# An antibody Fv against the YdaS antitoxin

The target was the YdaS antitoxin of the YdaST toxin-antitoxin system from Paracoccaceae.

Target sequence: MLKQSILHRMNQKELISIWGSAAALARALNKPEATVNHWFQRGSIPAKHDAAIIEAARRAGHVVTPEDLFKLRQEMARRMERAA

Starting Fv, numbered sequentially along each chain: VH: QVQLPESGPRLVKPSETLSLTCSVSGESITNRNLYWTWIRQHPGKGLEWIGNIYHTGITDYSPSLKTRLTISIDTSKNQFYLRLNSATAADTAVYYCARLLMIRVSPRHTHLAMDVWGQGTTVTVSS VL: DIVMTQSPLSLPVTPGEPASISCRSSQSLGNEYNPTRLDWYLQKPGQSPQLLIYLASKRASGVPDRFSGSGSGTYFTLKISRVEAEDVGVYYCMQSYLGPRTFGQGTKVEIK

Predicted complex (target, then binder):
């Protein structure tokens, strides 16, 4: 990972913006929209989906790394703790 | 020199399956920076994207065709294929295969562009 | 689906003069985190389409610099600074911002 990835933390808005909406992301992953909405409502994306997310991002013209997804999970966890 | 000749039957009867082959030469179909694409052009009309396939078998299909559509790949033959079930007259078109090249534009962004196209093959769906 | 609308549909030109083709999308083709995913293709008579411009403004390899693209959001323009006889054919814009990929209906450029 280079300097830019260390300074930039991926968040939920940035990930979703790759496809424009959670519904579009669900279509890109071939998953029910409700499943993807649940991930963002609970603030947790199961790690088993990482490869599919990285490939869907690649098809959409975006470089998403495993580290980006790790940082995303950290950010989502922080937001859920603050809301609780 | 990369070439993408399309081949298959030029006449298909209604309700039968439209099947085409794209034979890739001058380039390995397993190149990690390439996706493989089918596009069609209806008589007197514009272009319609059908779908993409990656060498690992991952596909992305046009929603309007998805229920009838299968795109597949045979890496040992350096070929990929189009099958469109239950053909109708609306499927009459010139069919192209194309290479989608991944172009890096920044550390975070790439772009997929159809930079090489086959010569096209006309398929007519008629009784 | 994103609808792409081209204007004009027919463009008679005089060699040596400039030409301009517009393309309008039914929604924005980019956002804060996603570049403008608009490409231009040319289909010369009897030929397959060829890539001219990608990401609204970038020329593909081997494309002469008389071709230029511009625009953002929902409005895009392809310009030919000095039309040559070899530039005749049908020009298509295409978006790849949101699946499925969709093309404009084409602009036929022909010599007057």
């Amino acid at each position: 990972m280079l300097k830019q990835s260390i300074l930039h933390r991926m968040n939920q808005k940035e990930l979703i913006s790759i496809w424009g909406s959670a519904a579009a992301l669900a279509r890109a992953l071939n998953k029910p929209e409700a499943t993807v909405n649940h991930w963002f409502q609970r603030g947790s994306i199961p790690a088993k989906h990482d490869a599919a997310i990285i490939e869907a991002a690649r098809r959409a013209g975006h470089v998403v790394t495993p580290e980006d997804l790790f940082k995303l999970r950290q950010e989502m966890a922080r937001r859920m703790e603050r809301a609780a | 020199q990369v070439q993408l000749p399309e081949s298959g039957p030029r006449l298909v009867k209604p309700s039968e399956t439209l099947s085409l082959t794209c034979s890739v030469s001058g380039e390995s179909i397993t190149n990690r920076n390439l996706y493989w694409t089918w596009i069609r052009q209806h008589p007197g009309k514009g272009l319609e994207w059908i779908g993409n396939i990656y060498h690992t078998g991952i596909t992305d299909y046009s929603p309007s065709l998805k229920t009838r559509l299968t795109i597949s790949i045979d890496t040992s033959k350096n070929q990929f294929y189009l099958r469109l079930n239950s053909a109708t007259a609306a499927d009459t078109a010139v069919y192209y295969c194309a290479r989608l090249l991944m172009i890096r534009v920044s550390p975070r962004h790439t772009h997929l562009a159809m930079d090489v196209w086959g010569q096209g093959t006309t398929v007519t769906v008629s009784s | 689906d994103i609808v792409m609308t081209q204007s004009p549909l027919s463009l008679p030109v005089t060699p040596g003069e400039p030409a301009s083709i517009s393309c309008r999308s039914s929604q924005s083709l980019g956002n804060e985190y996603n570049p403008t995913r608009l490409d231009w293709y040319l289909q010369k008579p009897g030929q397959s389409p060829q890539l001219l411009i990608y990401l609204a403004s970038k020329r593909a390899s081997g494309v002469p610099d008389r071709f230029s693209g511009s625009g953002s959001g929902t409005y895009f323009t392809l310009k030919i600074s000095r039309v040559e006889a070899e530039d005749v054919g049908v020009y298509y814009c295409m978006q790849s911002y949101l699946g499925p990929r969709t093309f404009g209906q084409g602009t036929k450029v022909e010599i007057k």

All structures and effects described here came from comparing predicted complexes, and none was measured.

## The light-chain loops

The first variant was light N34T/L98R. N34 had hydrogen bonded to target H62 and the backbone of target I18, while L98 grazed target W19 and A24. In silico, the pair looked like a large downgrade, and the starting design remained the parent. No reliable pose emerged, so neither substitution could be singled out.

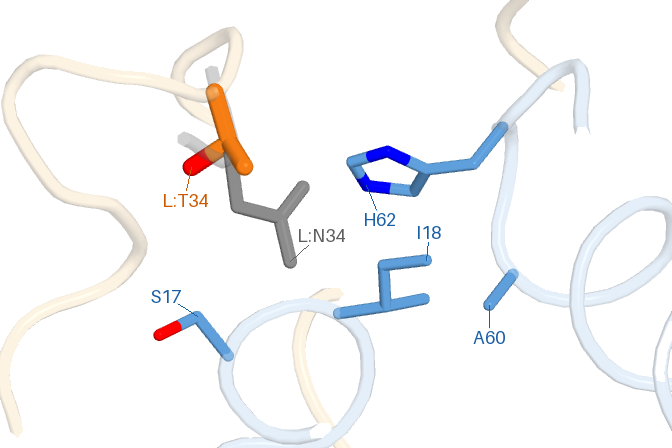
Light N34T, overlaid on the parent's pose near target S17, I18, A60 and H62, with the old side chain gray, the new one orange and target residues blue. Only one of the repeated predictions is pictured each time, with dashes for its possible hydrogen bonds; the description keeps to bonds found in a majority of the models.

Heavy R104K/light Y33Q changed an arginine that brushed target V63 and a tyrosine that lay against target E14 and S17. The prediction was reduced binding, and the parent stayed. The complex could not be modelled with confidence, although glutamine plausibly lacked the broad face that the ring had offered this helix.

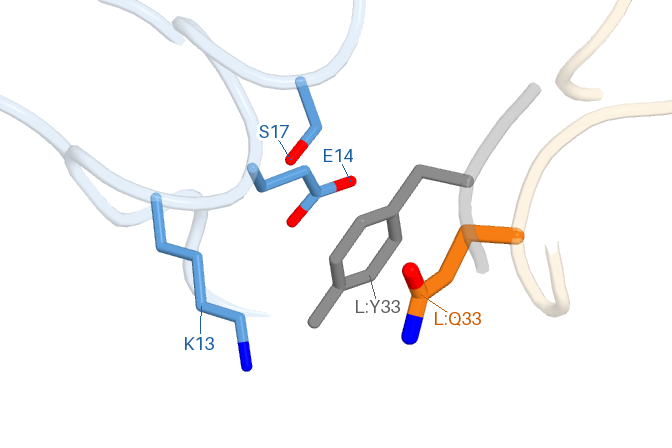
Light Y33Q, overlaid on the parent's pose beside target K13, E14 and S17.

Light Y33T/Y97F replaced the same tyrosine and removed the hydroxyl from Y97, which lightly touched target G20. Predicted binding worsened greatly, again without a dependable pose, and the variant was dropped. The shared loss of Y33 suggested that its ring mattered, though neither variant isolated it.

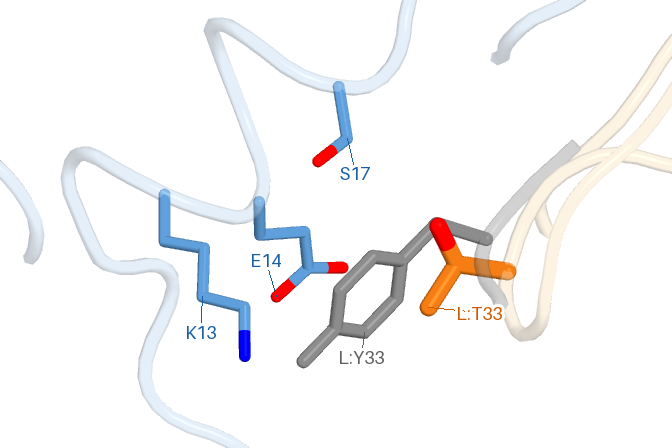
Light Y33T, overlaid on the parent's pose beside target K13, E14 and S17.

Heavy N33D/L112F with light L98R came next. Heavy N33 had grazed target R58, heavy L112 had rested on target R59, and light L98 had only skimmed the surface near target W19. Predicted affinity rose sharply, and this variant became the parent. Light R98 now packed on W19 and hydrogen bonded to the target backbone at S17, I18 and W19. Carbonyls exposed at a helix end suit a long, positive hydrogen-bond donor, which may explain the gain, although L98R had not sufficed alongside N34T. Heavy D33 remained marginal, and heavy F112 lightly touched target R58, R59 and G61. Heavy M102 lost its packing on R58, and light N31 and N34 lost their bonds to the target backbone.

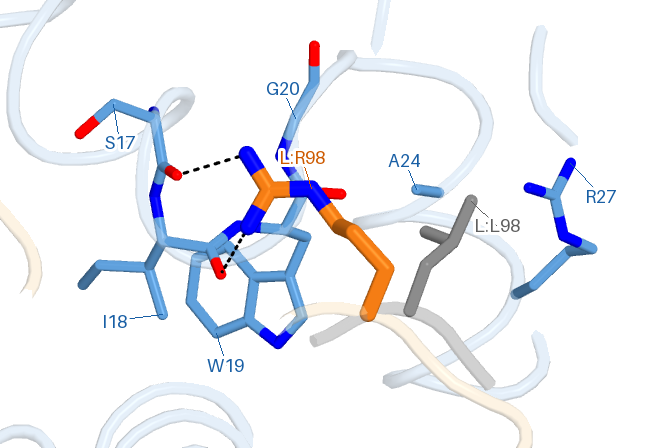
Light L98R among target S17, I18, W19, G20, A24 and R27.

## The heavy chain around target R58 to H62

In heavy D33S/Y54L, the old aspartate had barely reached target R58 and the tyrosine had hydrogen bonded to it. The variant was predicted to associate about as readily as the parent, which was retained. S33 stayed peripheral and L54 only brushed target E55 and R58, while heavy D60 gained packing on target R59. The tyrosine's hydrogen bond therefore appeared dispensable.

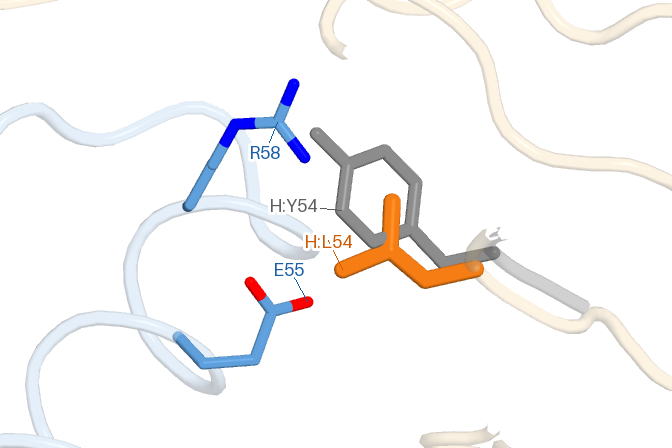
Heavy Y54L beside target E55 and R58.

Heavy H109N/F112L with light R98L replaced a histidine lying on target H62, the phenylalanine near target R58, R59 and G61, and the arginine bonded to the backbone of target S17 to W19. Modelled binding was much reduced, and the parent stood. No trustworthy pose was found. Leucine cannot make the arginine's side-chain hydrogen bonds, but the heavy-chain changes could also have contributed.

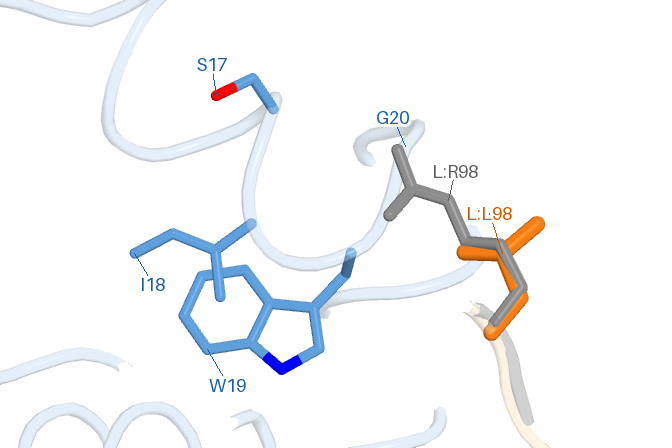
Light R98L, overlaid on the parent's pose beside target S17, I18, W19 and G20.

Heavy R32E/H109N paired that histidine substitution with a charge reversal at R32, whose backbone hydrogen bonded to target R58. Computationally it looked like an upgrade, and it became the parent. E32 kept the backbone bond, N109 only grazed target G61 and H62, and heavy D60 settled against target R59. The contacts did not clearly explain the gain, though an acid may have suited the neighbourhood of R58 and R59 better than another positive charge.

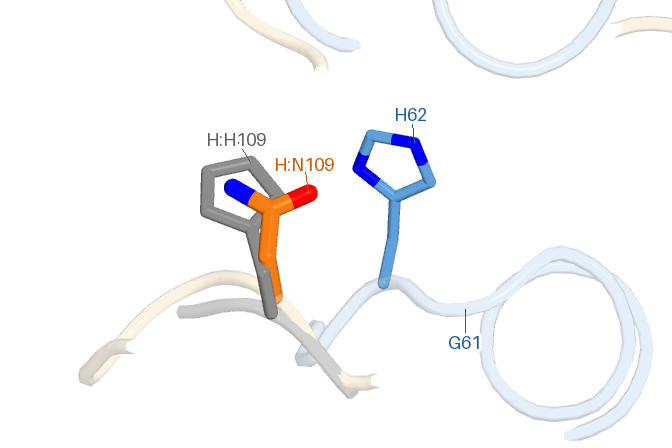
Heavy H109N beside target G61 and H62.

Heavy E32Y/R108T/F112Y altered that glutamate, the phenylalanine now packed on target G61, and an extensively engaged arginine. R108 had formed a salt bridge with target D68, packed on target M10 and bonded to the backbone of target H8 and V63. The prediction was a severe loss of binding, and the substitutions were discarded. With no credible pose, the cause could only be inferred, but threonine had neither the reach nor the charge to replace R108.

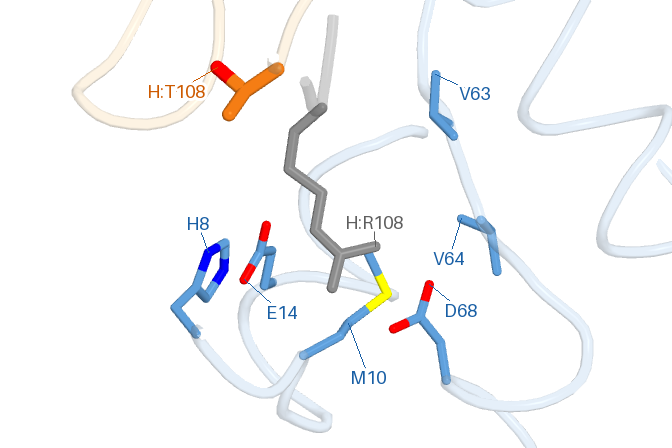
Heavy R108T, overlaid on the parent's pose among target H8, M10, E14, V63, V64 and D68.

Heavy Y54F/D60E made conservative changes to residues resting on target R58 and R59, respectively. Predicted binding held, and the parent was kept. Both replacements preserved the packing, consistent with little need for the tyrosine hydroxyl or for a particular length of acid.

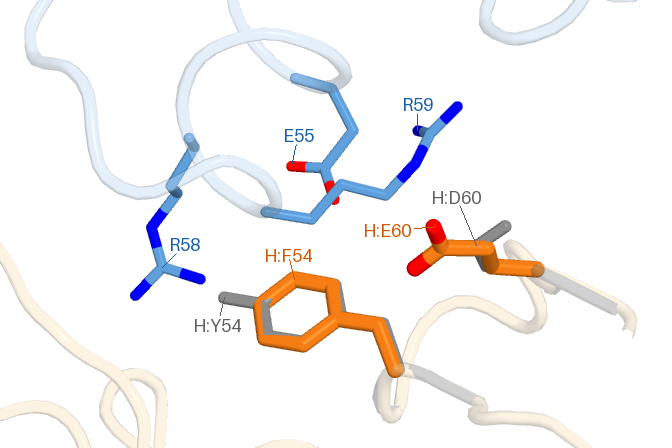
Heavy Y54F/D60E facing target E55, R58 and R59.

Heavy Y35N/F112G removed aromatic rings. Y35 had hydrogen bonded to target E55 and R58 and packed on R59, while F112 covered target G61. Predicted affinity fell steeply, leaving the parent in place. Neither smaller residue held a stable contact, and heavy R108 lost a bond to the backbone of target V63. A new salt bridge from R108 to target E14 and added contacts from light N34 apparently could not compensate.

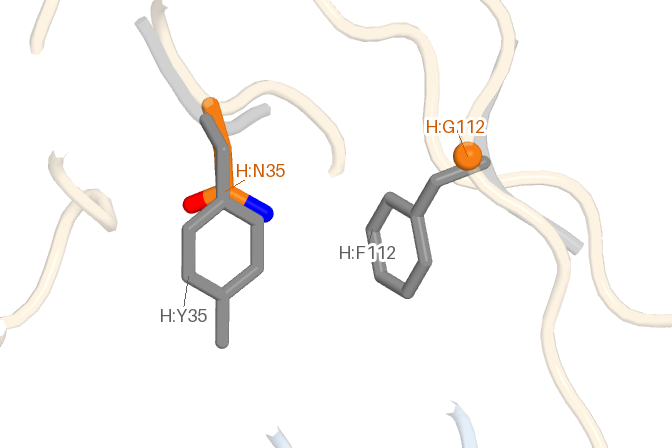
Heavy Y35N/F112G, with the parent laid onto the variant's pose and no target residue close enough to draw.

Heavy F112G/light N31T removed the ring over target G61 again, this time retaining heavy Y35 and changing an asparagine that grazed target S17. This variant was predicted to associate far less readily than the parent and was set aside. Neither new residue engaged the target steadily, and light Y33 slipped off S17, although light N34 gained packing on target H62. Because N31 had been marginal, the missing ring was the likelier cause: a target glycine leaves room that a large binder side chain can fill.

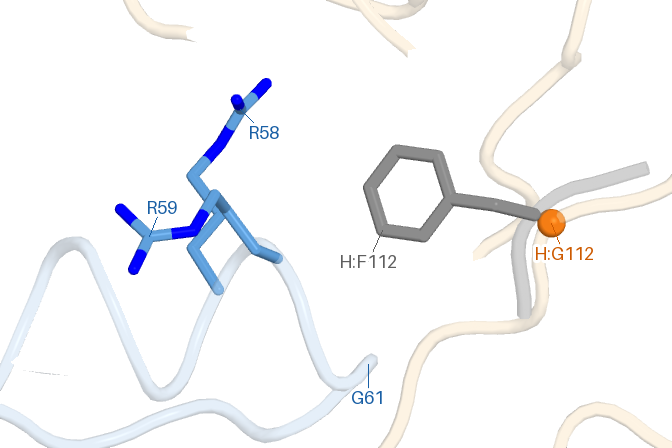
Heavy F112G near target R58, R59 and G61.

Heavy N109H/F112L restored the starting residues in place of the asparagine skimming target G61 and H62 and the phenylalanine on G61. Computed binding was reduced, so the parent remained. H109 packed on H62 again, and L112 lay on target R59 instead of G61. Heavy M102 and light N34 gained packing, while heavy D60 and light Y33 lost some. The result fitted a preference for phenylalanine at heavy 112, without separating it from the effect at 109.

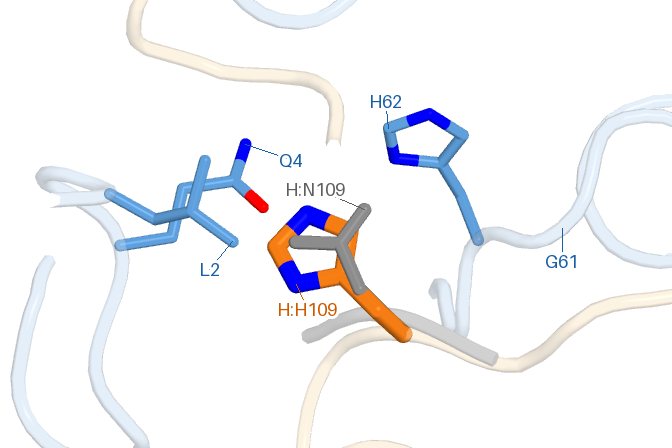
Heavy N109H near target L2, Q4, G61 and H62.

## Heavy CDR3 and the neighbouring light loops

Heavy M102L/T110I with light Y97F changed a methionine that brushed target R58, a threonine bonded backbone to backbone with target G61, and a tyrosine with no steady contact. In silico, the combination looked neutral, and it was not adopted. I110 kept the backbone bond and added packing on R58 and G61, while L102 stayed marginal and F97 made no lasting contact. Gains elsewhere, including light E32 and Y33 meeting target K3, may have been offset by contacts lost from heavy Y35, Y54 and R108.

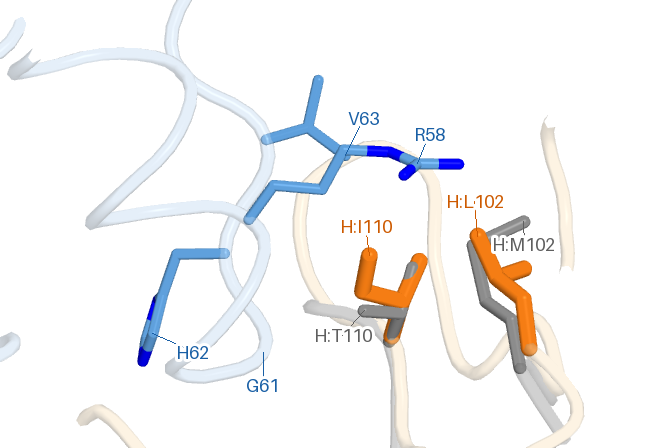
Heavy M102L/T110I near target R58, G61, H62 and V63.

Heavy M102E/light N34T replaced the same methionine beside target R58 and the asparagine hydrogen bonded to target H62. The prediction was enhanced binding, and the variant became the parent. E102 packed against R58 and formed a salt bridge with it, probably supplying a charge partner that methionine and leucine could not. T34 kept the bond to H62 and added packing, so either substitution could have helped. Its acceptance here suggested that the first variant's outcome had depended on context. Heavy F112 gained packing on R58 and light R37 a bond to the backbone of target A60, while heavy Y35 lost its bond to R58 and heavy D60 left target R59.

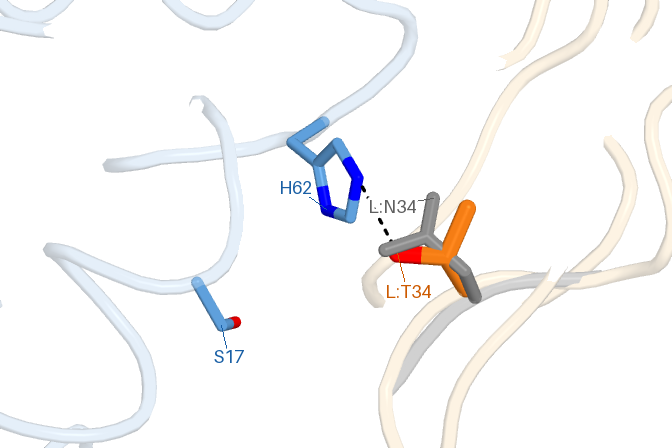
Light N34T beside target S17 and H62.

Light G30S/G99K added side chains at glycines that had no stable contact with the target. Predicted binding held, and the parent was retained. Neither new residue engaged the target, and a salt bridge gained between heavy D60 and target R59 brought no evident benefit.

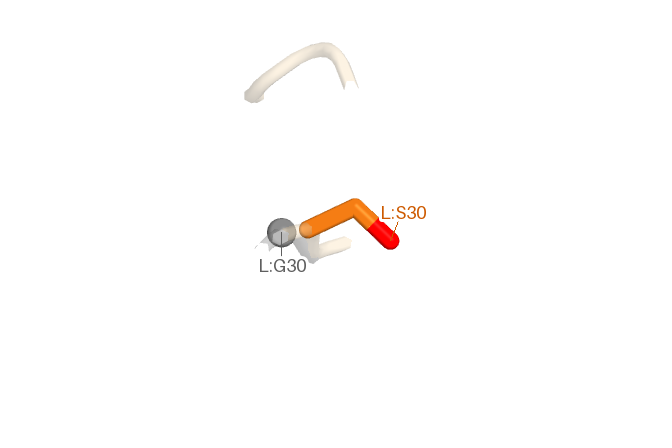
Light G30S, with no target residue close enough to draw.

## The interface as a whole

The best design carried heavy R32E/N33D/M102E/H109N/L112F and light N34T/L98R. It was predicted to bind far better than the starting Fv, with a confidently modelled interface.

Its sequence was: VH: QVQLPESGPRLVKPSETLSLTCSVSGESITNEDLYWTWIRQHPGKGLEWIGNIYHTGITDYSPSLKTRLTISIDTSKNQFYLRLNSATAADTAVYYCARLLEIRVSPRNTHFAMDVWGQGTTVTVSS VL: DIVMTQSPLSLPVTPGEPASISCRSSQSLGNEYTPTRLDWYLQKPGQSPQLLIYLASKRASGVPDRFSGSGSGTYFTLKISRVEAEDVGVYYCMQSYRGPRTFGQGTKVEIK

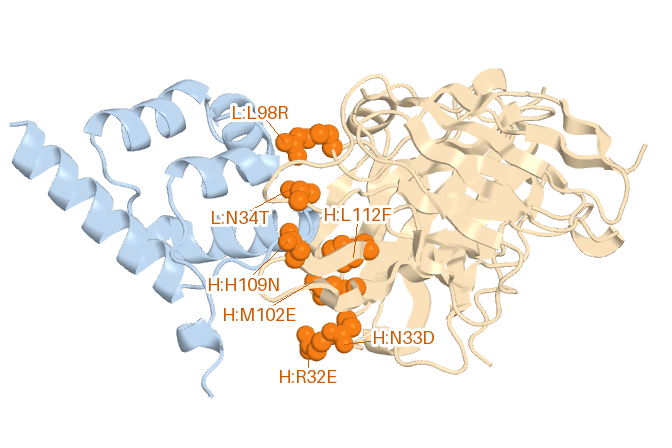
The complete complex, with the target pale blue, the binder pale orange and side chains that differ from the start shown as orange spheres.

The predictions favored a binder centred on target R58 to V63, with an acid at heavy 102 to pair with R58, tyrosine at heavy 35 against R59, and phenylalanine at heavy 112 across R58, R59 and G61. Target H62 accepted small polar partners at heavy 109 and light 34, while the backbone of heavy 110 and the arginine at light 37 held G61. On either side, the models favored arginines: heavy 108 reaching target D68 and the nearby backbone, and light 98 bonding to the backbone of target S17 to W19. Light Y33 on target E14 and light E32 paired with target K13 completed the site.

Heavy 33, 54 and 60 appeared tolerant, and side chains added at light 30 and 99 offered no predicted gain. Since every substitution was tested in combination, individual preferences remained inferences. The predictions argued against shrinking the rings at heavy 35, heavy 112 or light 33, against replacing the arginines at heavy 108 and light 98, and, more tentatively, against a positive charge at heavy 32 near target R58.